# Designing a minibinder against an MmcQ/YjbR family protein

The target is an MmcQ/YjbR family DNA-binding protein from Nitrospirota.

Target sequence: MPPSKKPPKHHHLLWVVEPLMEEPGYLQKPMFGCLAIYVHYRLMLLMCSGEEPWNGLLIPTDHQFHDSIREEWPDVVQHPVLKKWLYLQETCENFENVAGDIVEAIRINDNRFGVEPQVKKNRRKTTKTRTS

Starting binder sequence: NNEEEEIEELLKISDIMEIILGMIPKMYSMIKKLKKEGPNSEEDKEELKELEKMLKKYSKLFDELMGNN

The two are predicted to dock like this:
């Protein structure tokens, strides 16, 4: 009998990001009750669980794009805790349609979505070619 | 050398982000619980204020580490 009691590596919202799994550089990383979704090493989504305001999609973006995204998808709101993030509540009436639209926007490289981790600040070629 | 430093920095930042992300929802849950049940004592009121301050501080740190400016 195989031991199969390991927790599944999937999140209950994983179906939302299935269209991204074929993109170059797709990565998913468990992060303490959440699942971080990367495409091309940019953090595109954080899928959390539990109660509001964590159950659903947390959407990192530059704050300059908040108004544009919220105008296009009014169900997307500012996250009440992570104020620089946008949030699509899992229980919102149009969750599936809005989440699908956002995932498609990410897939076609809409530049309003995604952030680069701070690690990119250590890009040596740009900073190391400085002569002083 | 430089590639090893870049990978090491990525791993360090990722670990910090995971710790912070683990703390934030827990602090928020404690805050919501205290607000729903009502702070019943001066100790509860002080705990609520401290939790709110820490949540704001860690939320800001998380944003900075993620590069969300």

All structures here are computer models, and every effect on binding is predicted from them rather than measured.

## 1. Candidate E5S

E5S, in the binder's first helix, is predicted to leave binding about the same. Neither the glutamate nor the smaller, neutral serine gives a binder that can be placed reliably on the target, so there are no contacts to interpret. The starting design remains the baseline.

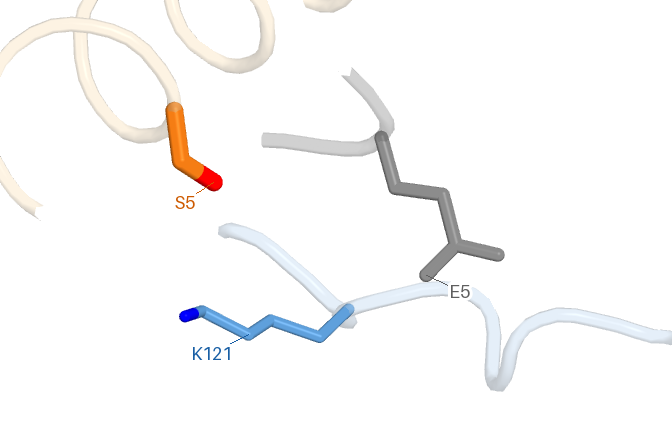
E5S near target Lys121, with the old binder superimposed on the new pose, the old side chain in gray, the new one in orange and the target residue in blue. Throughout, dashed lines are the polar contacts of just the one model drawn; some don't hold up in repeat predictions, and the text doesn't count them.

## 2. Candidate E18F

E18F also makes no appreciable difference to predicted binding. An aromatic ring in place of a carboxylate offers more hydrophobic surface on helix 1, yet the binder's position stays uncertain. The mutation is not kept.

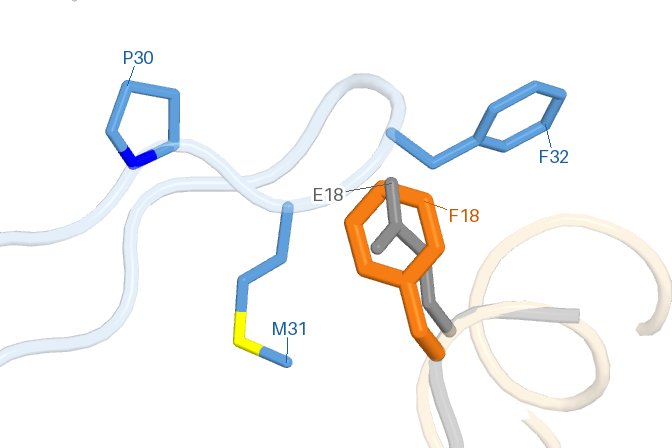
E18F beside target Pro30, Met31 and Phe32.

## 3. Candidate P25M

With P25M, the modelled interface improves greatly. The binder now docks in a defined way, with Met25 resting against target Phe32, Cys34 and Trp54.

Two effects plausibly contribute. Proline lacks a backbone amide hydrogen and tends to bend a helix, so its removal may steady helix 1, while methionine supplies a flexible hydrophobic chain suited to aromatic neighbours. This candidate becomes the baseline.

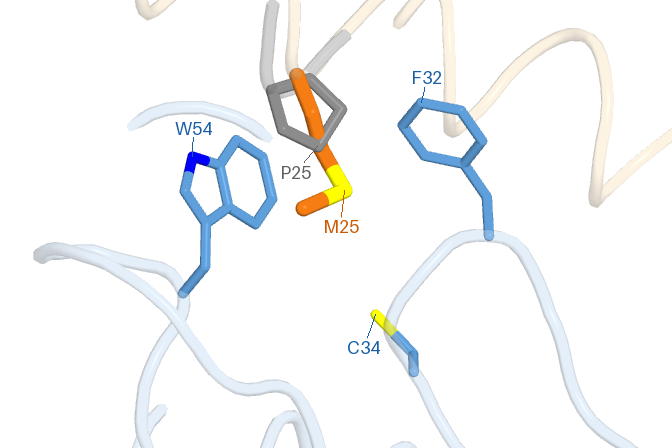
P25M with target Phe32, Cys34 and Trp54.

## 4. Candidate I7L/S14F/S29N

The helix 1 combination I7L/S14F/S29N is predicted to impair binding. Binder Ile7 lies against target Tyr41, a contact its isomer leucine fails to hold. Binder Ser14 touches target Lys29 and hydrogen-bonds to target Tyr38, whereas Phe14 only leans on that tyrosine. At binder position 29, a faint contact with target Glu51 disappears.

Lost packing at position 7 or excess bulk at 14 could be responsible, but these cannot be separated here. The baseline stands.

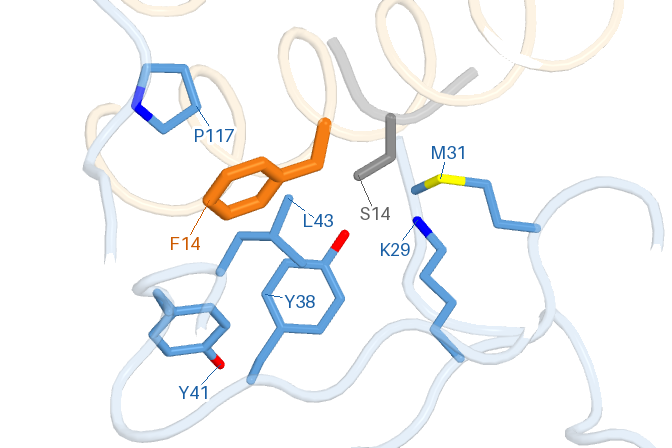
S14F among target Lys29, Met31, Tyr38, Tyr41, Leu43 and Pro117.

## 5. Candidate E18S

E18S is predicted to be advantageous. Binder Glu18 packs against target Met31 and Phe32 and hydrogen-bonds to the Phe32 backbone. Serine keeps that bond and the Met31 contact, giving up only the packing against Phe32.

A small, neutral side chain may make the bond without the cost of holding a charge beside hydrophobic residues. The earlier phenylalanine is a weak comparison, since that binder had no reliable placement. Ser18 joins the baseline.

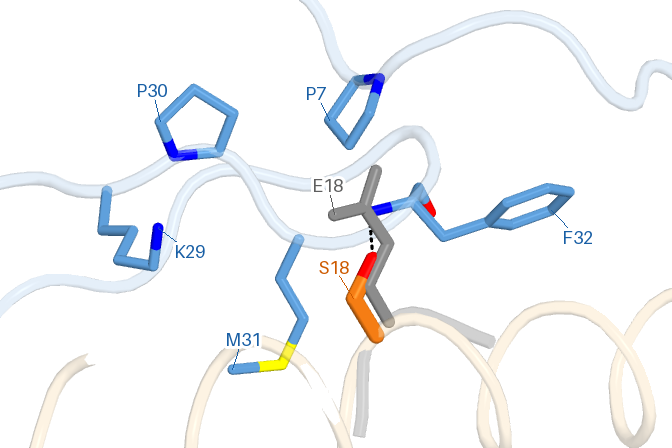
E18S with target Pro7, Lys29, Pro30, Met31 and Phe32.

## 6. Candidate K35E

The charge reversal K35E, late in helix 1, is predicted to improve binding. Neither residue makes lasting contact with the target. Elsewhere, binder Ile24 leaves target Trp54, and binder Lys32 loses its salt bridge to target Glu51.

The contacts therefore do not explain the gain, although a longer-range electrostatic effect is possible. Glu35 is carried forward with Ser18 and Met25.

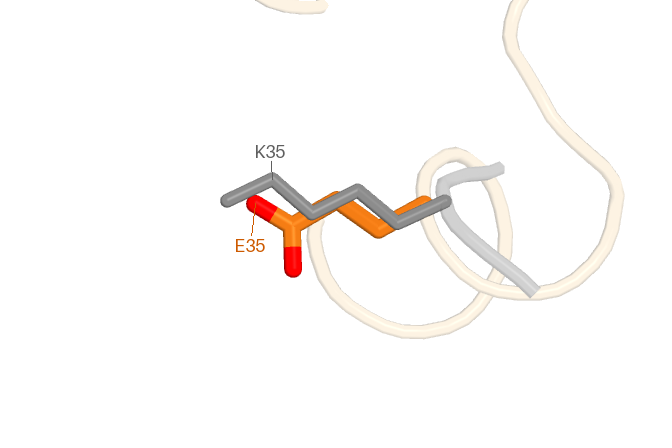
K35E, with no target residue near enough to be drawn.

## 7. Candidate M17E/L55F/M66W

The modelled interface deteriorates sharply with M17E/L55F/M66W. Binder Met17 contacts target Met31 and Pro117, while Glu17 meets target Gln118 instead. In helix 2, Phe55 retains the leucine's contact with target Val81. In the binder's terminal loop, Trp66 keeps target Leu43, Trp85 and Val115 but loses Pro60.

Binder Met25 regains target Cys34, but helix 1 loses its Glu3, Leu11 and Ser14 interactions with target Tyr41 (a hydrogen bond), Lys29 and Tyr38, respectively. Putting a charge at a hydrophobic site is a reasonable suspect, though either larger ring could also disturb the fit. None of these mutations is kept.

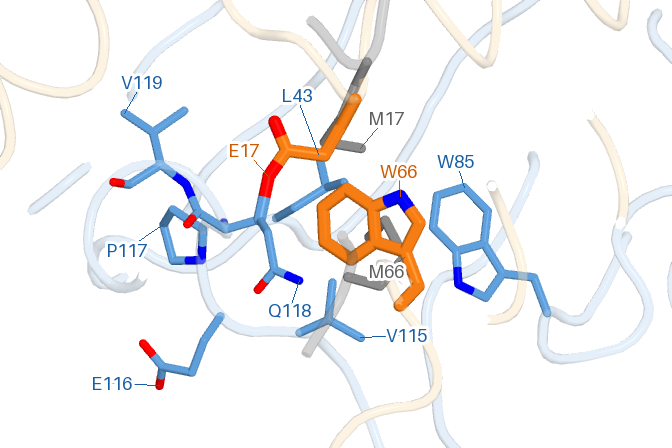
M66W and M17E with target Leu43, Trp85 and the stretch from Val115 to Val119.

## 8. Candidate L10Y/M25I/L55W

L10Y/M25I/L55W is predicted to be severely damaging. Binder Leu10 nestles against target Tyr38, Tyr41 and Pro117, but Tyr10 reaches only the proline. Binder Ile25 still meets target Phe32 and Trp54, and Trp55 still meets target Val81.

Hydrogen bonds from binder Glu3 to target Tyr41 and binder Asp63 to target Trp85 vanish, while the binder's Met66 backbone gains one to target Lys84. Tyrosine may fit poorly at position 10, although the other mutations could be costly despite keeping their partners. The baseline is unchanged.

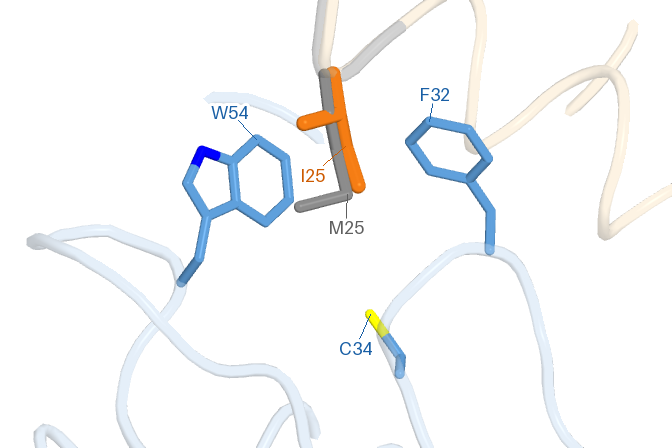
M25I beside target Phe32, Cys34 and Trp54.

## 9. Candidate S14A

S14A is predicted to be tolerated, with no clear gain or loss. Alanine preserves the contact with target Lys29 but cannot hydrogen-bond to target Tyr38. Binder Asn68 gains target Val115, while binder Ile13 and Leu65 lose packing along target Pro117 to Val119.

The serine's hydrogen bond thus appears dispensable, and small size may matter more. The baseline retains Ser14.

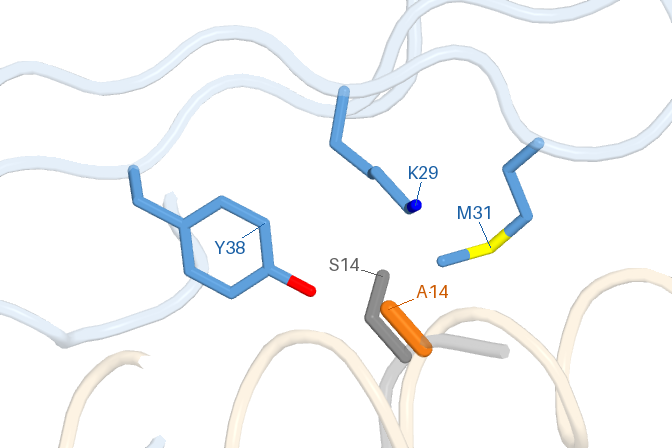
S14A with target Lys29, Met31 and Tyr38.

## 10. Candidate E3R/L10Y/N68Y

Together, E3R/L10Y/N68Y are predicted to impair binding greatly. Binder Arg3 touches target Tyr41 without the glutamate's hydrogen bond, and Tyr10 again loses target Tyr38 and Tyr41. Binder Asn68 only grazes the target, whereas Tyr68 packs against target Thr61, Lys84, Trp85 and Val115 and bonds to the Thr61 and Lys84 backbones.

New contacts at one site clearly need not compensate for losses at another. L10Y has now appeared in two much poorer candidates, which casts suspicion on it without isolating its effect. The combination is discarded.

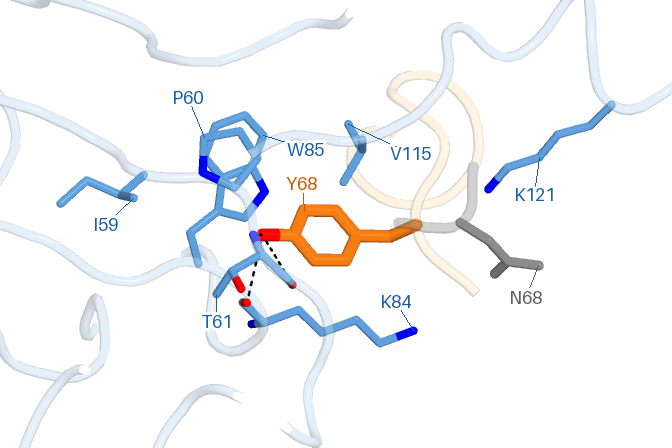
N68Y near target Thr61, Lys84, Trp85 and Val115, with the old binder superimposed on the new pose.

## 11. Candidate Y28I

With Y28I, the modelled interface deteriorates. Binder Tyr28, in helix 1, spans target Pro53, Trp54 and Val81, while isoleucine reaches only Val81. Binder Leu21 and Ile24 pick up Trp54, but Ile24 loses target Leu82 and binder Leu55 loses Val81.

A broad aromatic ring probably bridges these target loops better than a short, branched chain can. Tyr28 stays.

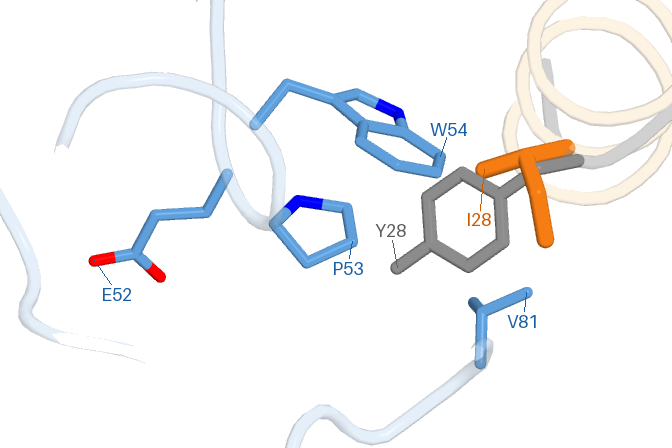
Y28I with target Glu52, Pro53, Trp54 and Val81.

## 12. Candidate S14V

S14V is predicted to be damaging. Valine gives up serine's contact with target Lys29 and its bond to Tyr38, merely brushing target Pro30, Met31 and Tyr38. The neighbouring salt bridge from binder Asp15 to Lys29 also breaks.

Since alanine is tolerated, the missing hydroxyl is unlikely to be the cause. Extra bulk is a better inference, consistent with the candidate containing Phe14, and valine's branching may also suit the helix poorly. Serine is retained.

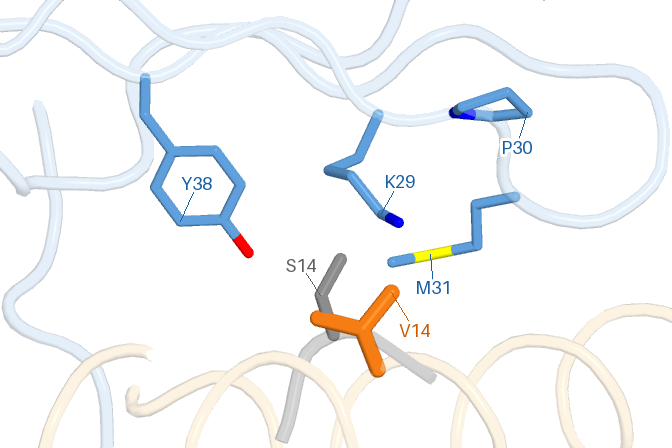
S14V beside target Lys29, Pro30, Met31 and Tyr38.

## 13. Candidate D15L

D15L is predicted to impair binding. Binder Asp15 forms a salt bridge with target Lys29, whereas leucine finds no stable partner, and binder Ser14 also loses contact with that lysine.

The charge pair probably helps hold this part of helix 1 against the target strand, a role a hydrocarbon cannot fill in the same way. The baseline keeps Asp15.

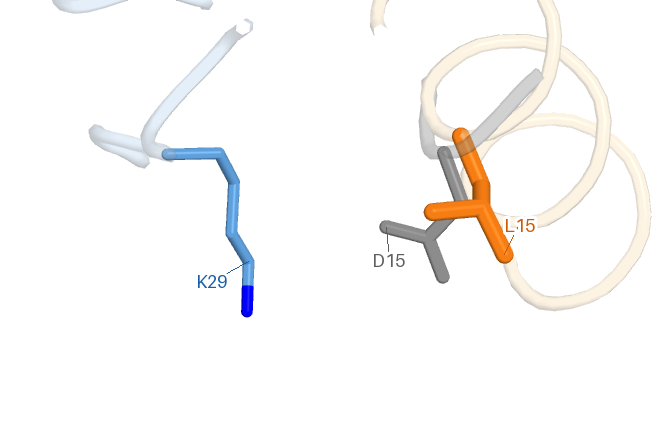
D15L and target Lys29.

## 14. Candidate E6V/E9Q/G67N

The modelled interface improves with E6V/E9Q/G67N. In helix 1, position 6 has no persistent target contact before or after, and Gln9 only skims target Pro117 and Val119. In the terminal loop, Gly67's backbone bond to target Lys84 gives way to a bond between the backbones of Asn67 and target Glu116. Asn67 also hydrogen-bonds to and packs against target Gln118.

Binder Met66 gains target Glu116 and Pro117, and binder Met17 gains target Trp85, although binder Asp63 loses its bond to that tryptophan. The rearranged loop is a plausible source of the benefit, but this comparison alone cannot assign credit. All three mutations enter the baseline.

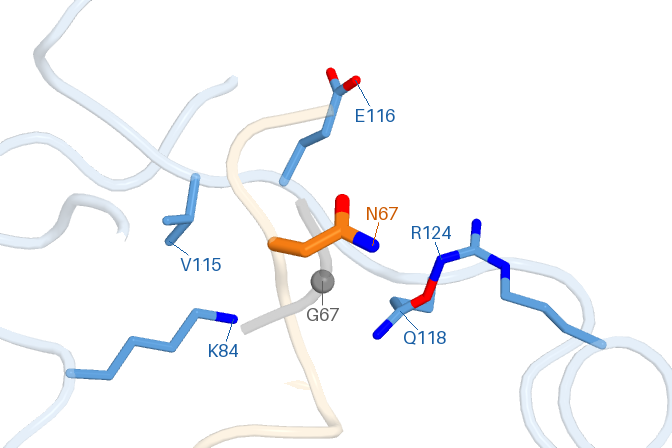
G67N with target Lys84, Val115, Glu116, Gln118 and Arg124.

## 15. Candidate I7K

I7K is predicted to weaken binding. Binder Ile7 sits against target Tyr41, while lysine makes only glancing contact with target Leu27 and Tyr41. Farther away, binder Met66 trades target Leu43 and Glu116 for Trp85.

A compact hydrophobic group seems to suit the tyrosine ring better than a long, charged one. Leucine also lost this contact in an earlier combination, so shape may count too. Ile7 remains.

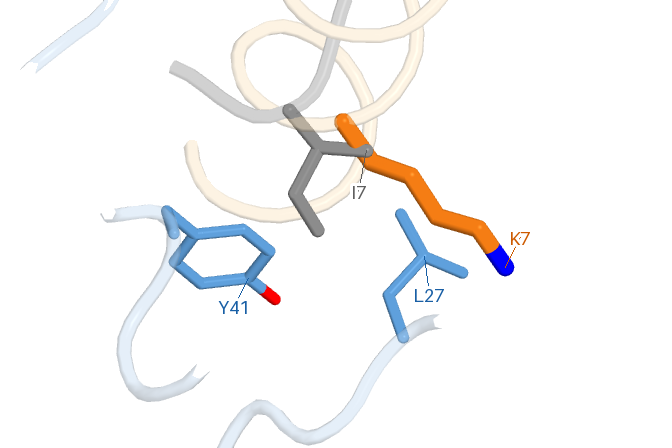
I7K near target Leu27 and Tyr41.

## 16. Candidate E64I

E64I, near the end of helix 2, is predicted to be damaging. Binder Glu64 lightly touches target Gln118 and Lys121, and isoleucine keeps only the faint Gln118 contact. Binder Met66 shifts from target Glu116 and Pro117 to Trp85, which binder Met17 loses.

Such marginal direct contacts explain little. Lost attraction to the lysine or a displaced terminal loop could contribute. The mutation is dropped.

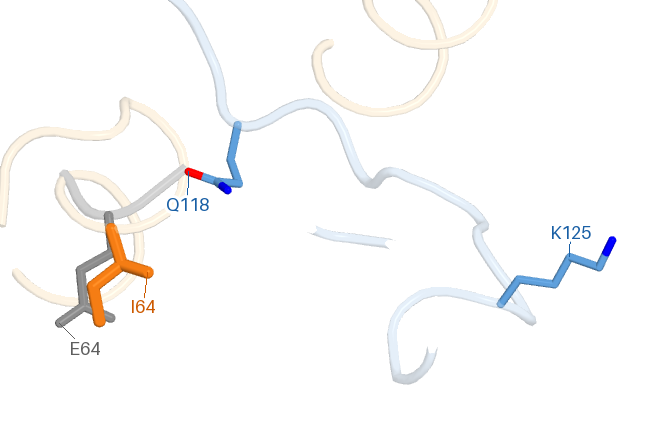
E64I with target Gln118 and Lys125.

## 17. Candidate N67G

The modelled interface deteriorates with N67G, which restores glycine while leaving Val6 and Gln9 in place. The asparagine's hydrogen bonds to target Glu116 and Gln118 dwindle to passing contacts. Binder Met66 also loses Glu116, and binder Asn68 loses target Phe65.

This reversion isolates position 67 and supports a contribution from Asn67 itself. Its amide, together with a less flexible backbone, probably helps organize the loop. Asn67 is kept.

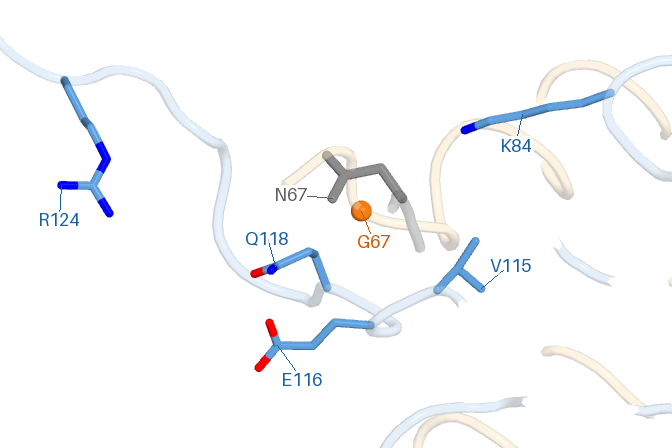
N67G with target Lys84, Val115, Glu116, Gln118 and Arg124.

## The final design

The best design overall is candidate 14, which carries E6V/E9Q/E18S/P25M/K35E/G67N. It has a confidently modelled interface and is predicted to bind far better than the starting design.

Final binder sequence: NNEEEVIEQLLKISDIMSIILGMIMKMYSMIKKLEKEGPNSEEDKEELKELEKMLKKYSKLFDELMNNN

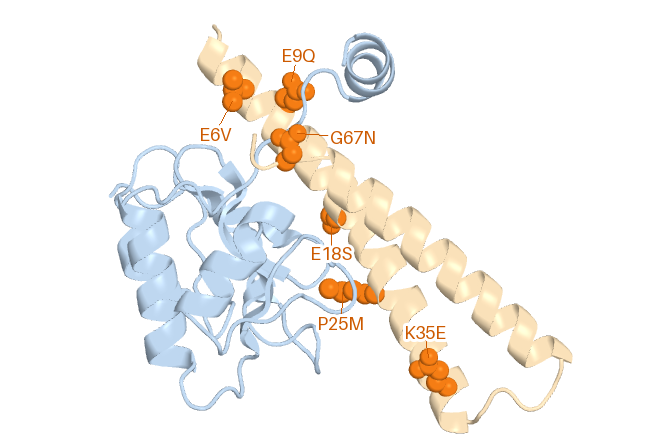
The whole final complex, with the target in pale blue, the binder in pale orange and the side chains that differ from the start as orange spheres.

## What this target wants from a binder

The predictions favor a long helix with a closely fitted hydrophobic face. Binder Met25 covers target Phe32 and Trp54, and aromatic Tyr28 spans target Pro53, Trp54 and Val81. Earlier in the helix, aliphatic Ile7 meets target Tyr41, and Leu10 meets target Tyr38, Tyr41 and Pro117. Binder Met17, Leu55 and Met66 add hydrophobic packing, though, like Leu10, they were varied only in combinations.

Among the remaining contacts, the models favor small serine or alanine at binder position 14, aspartate at 15 opposite target Lys29, and serine at 18 beside the target's Phe32 backbone. Binder Asn67 ties the terminal loop to target Glu116 and Gln118. Glutamate is also preferred at binder positions 35 and 64, for less certain reasons.

The predictions argue against proline at binder position 25, lysine at 7, larger side chains at 14, isoleucine at 28, hydrophobic replacements for the acids at 15 and 64, and glycine at 67. More tentatively, they disfavor a charge at 17 and bulky aromatics at 10, 55 and 66.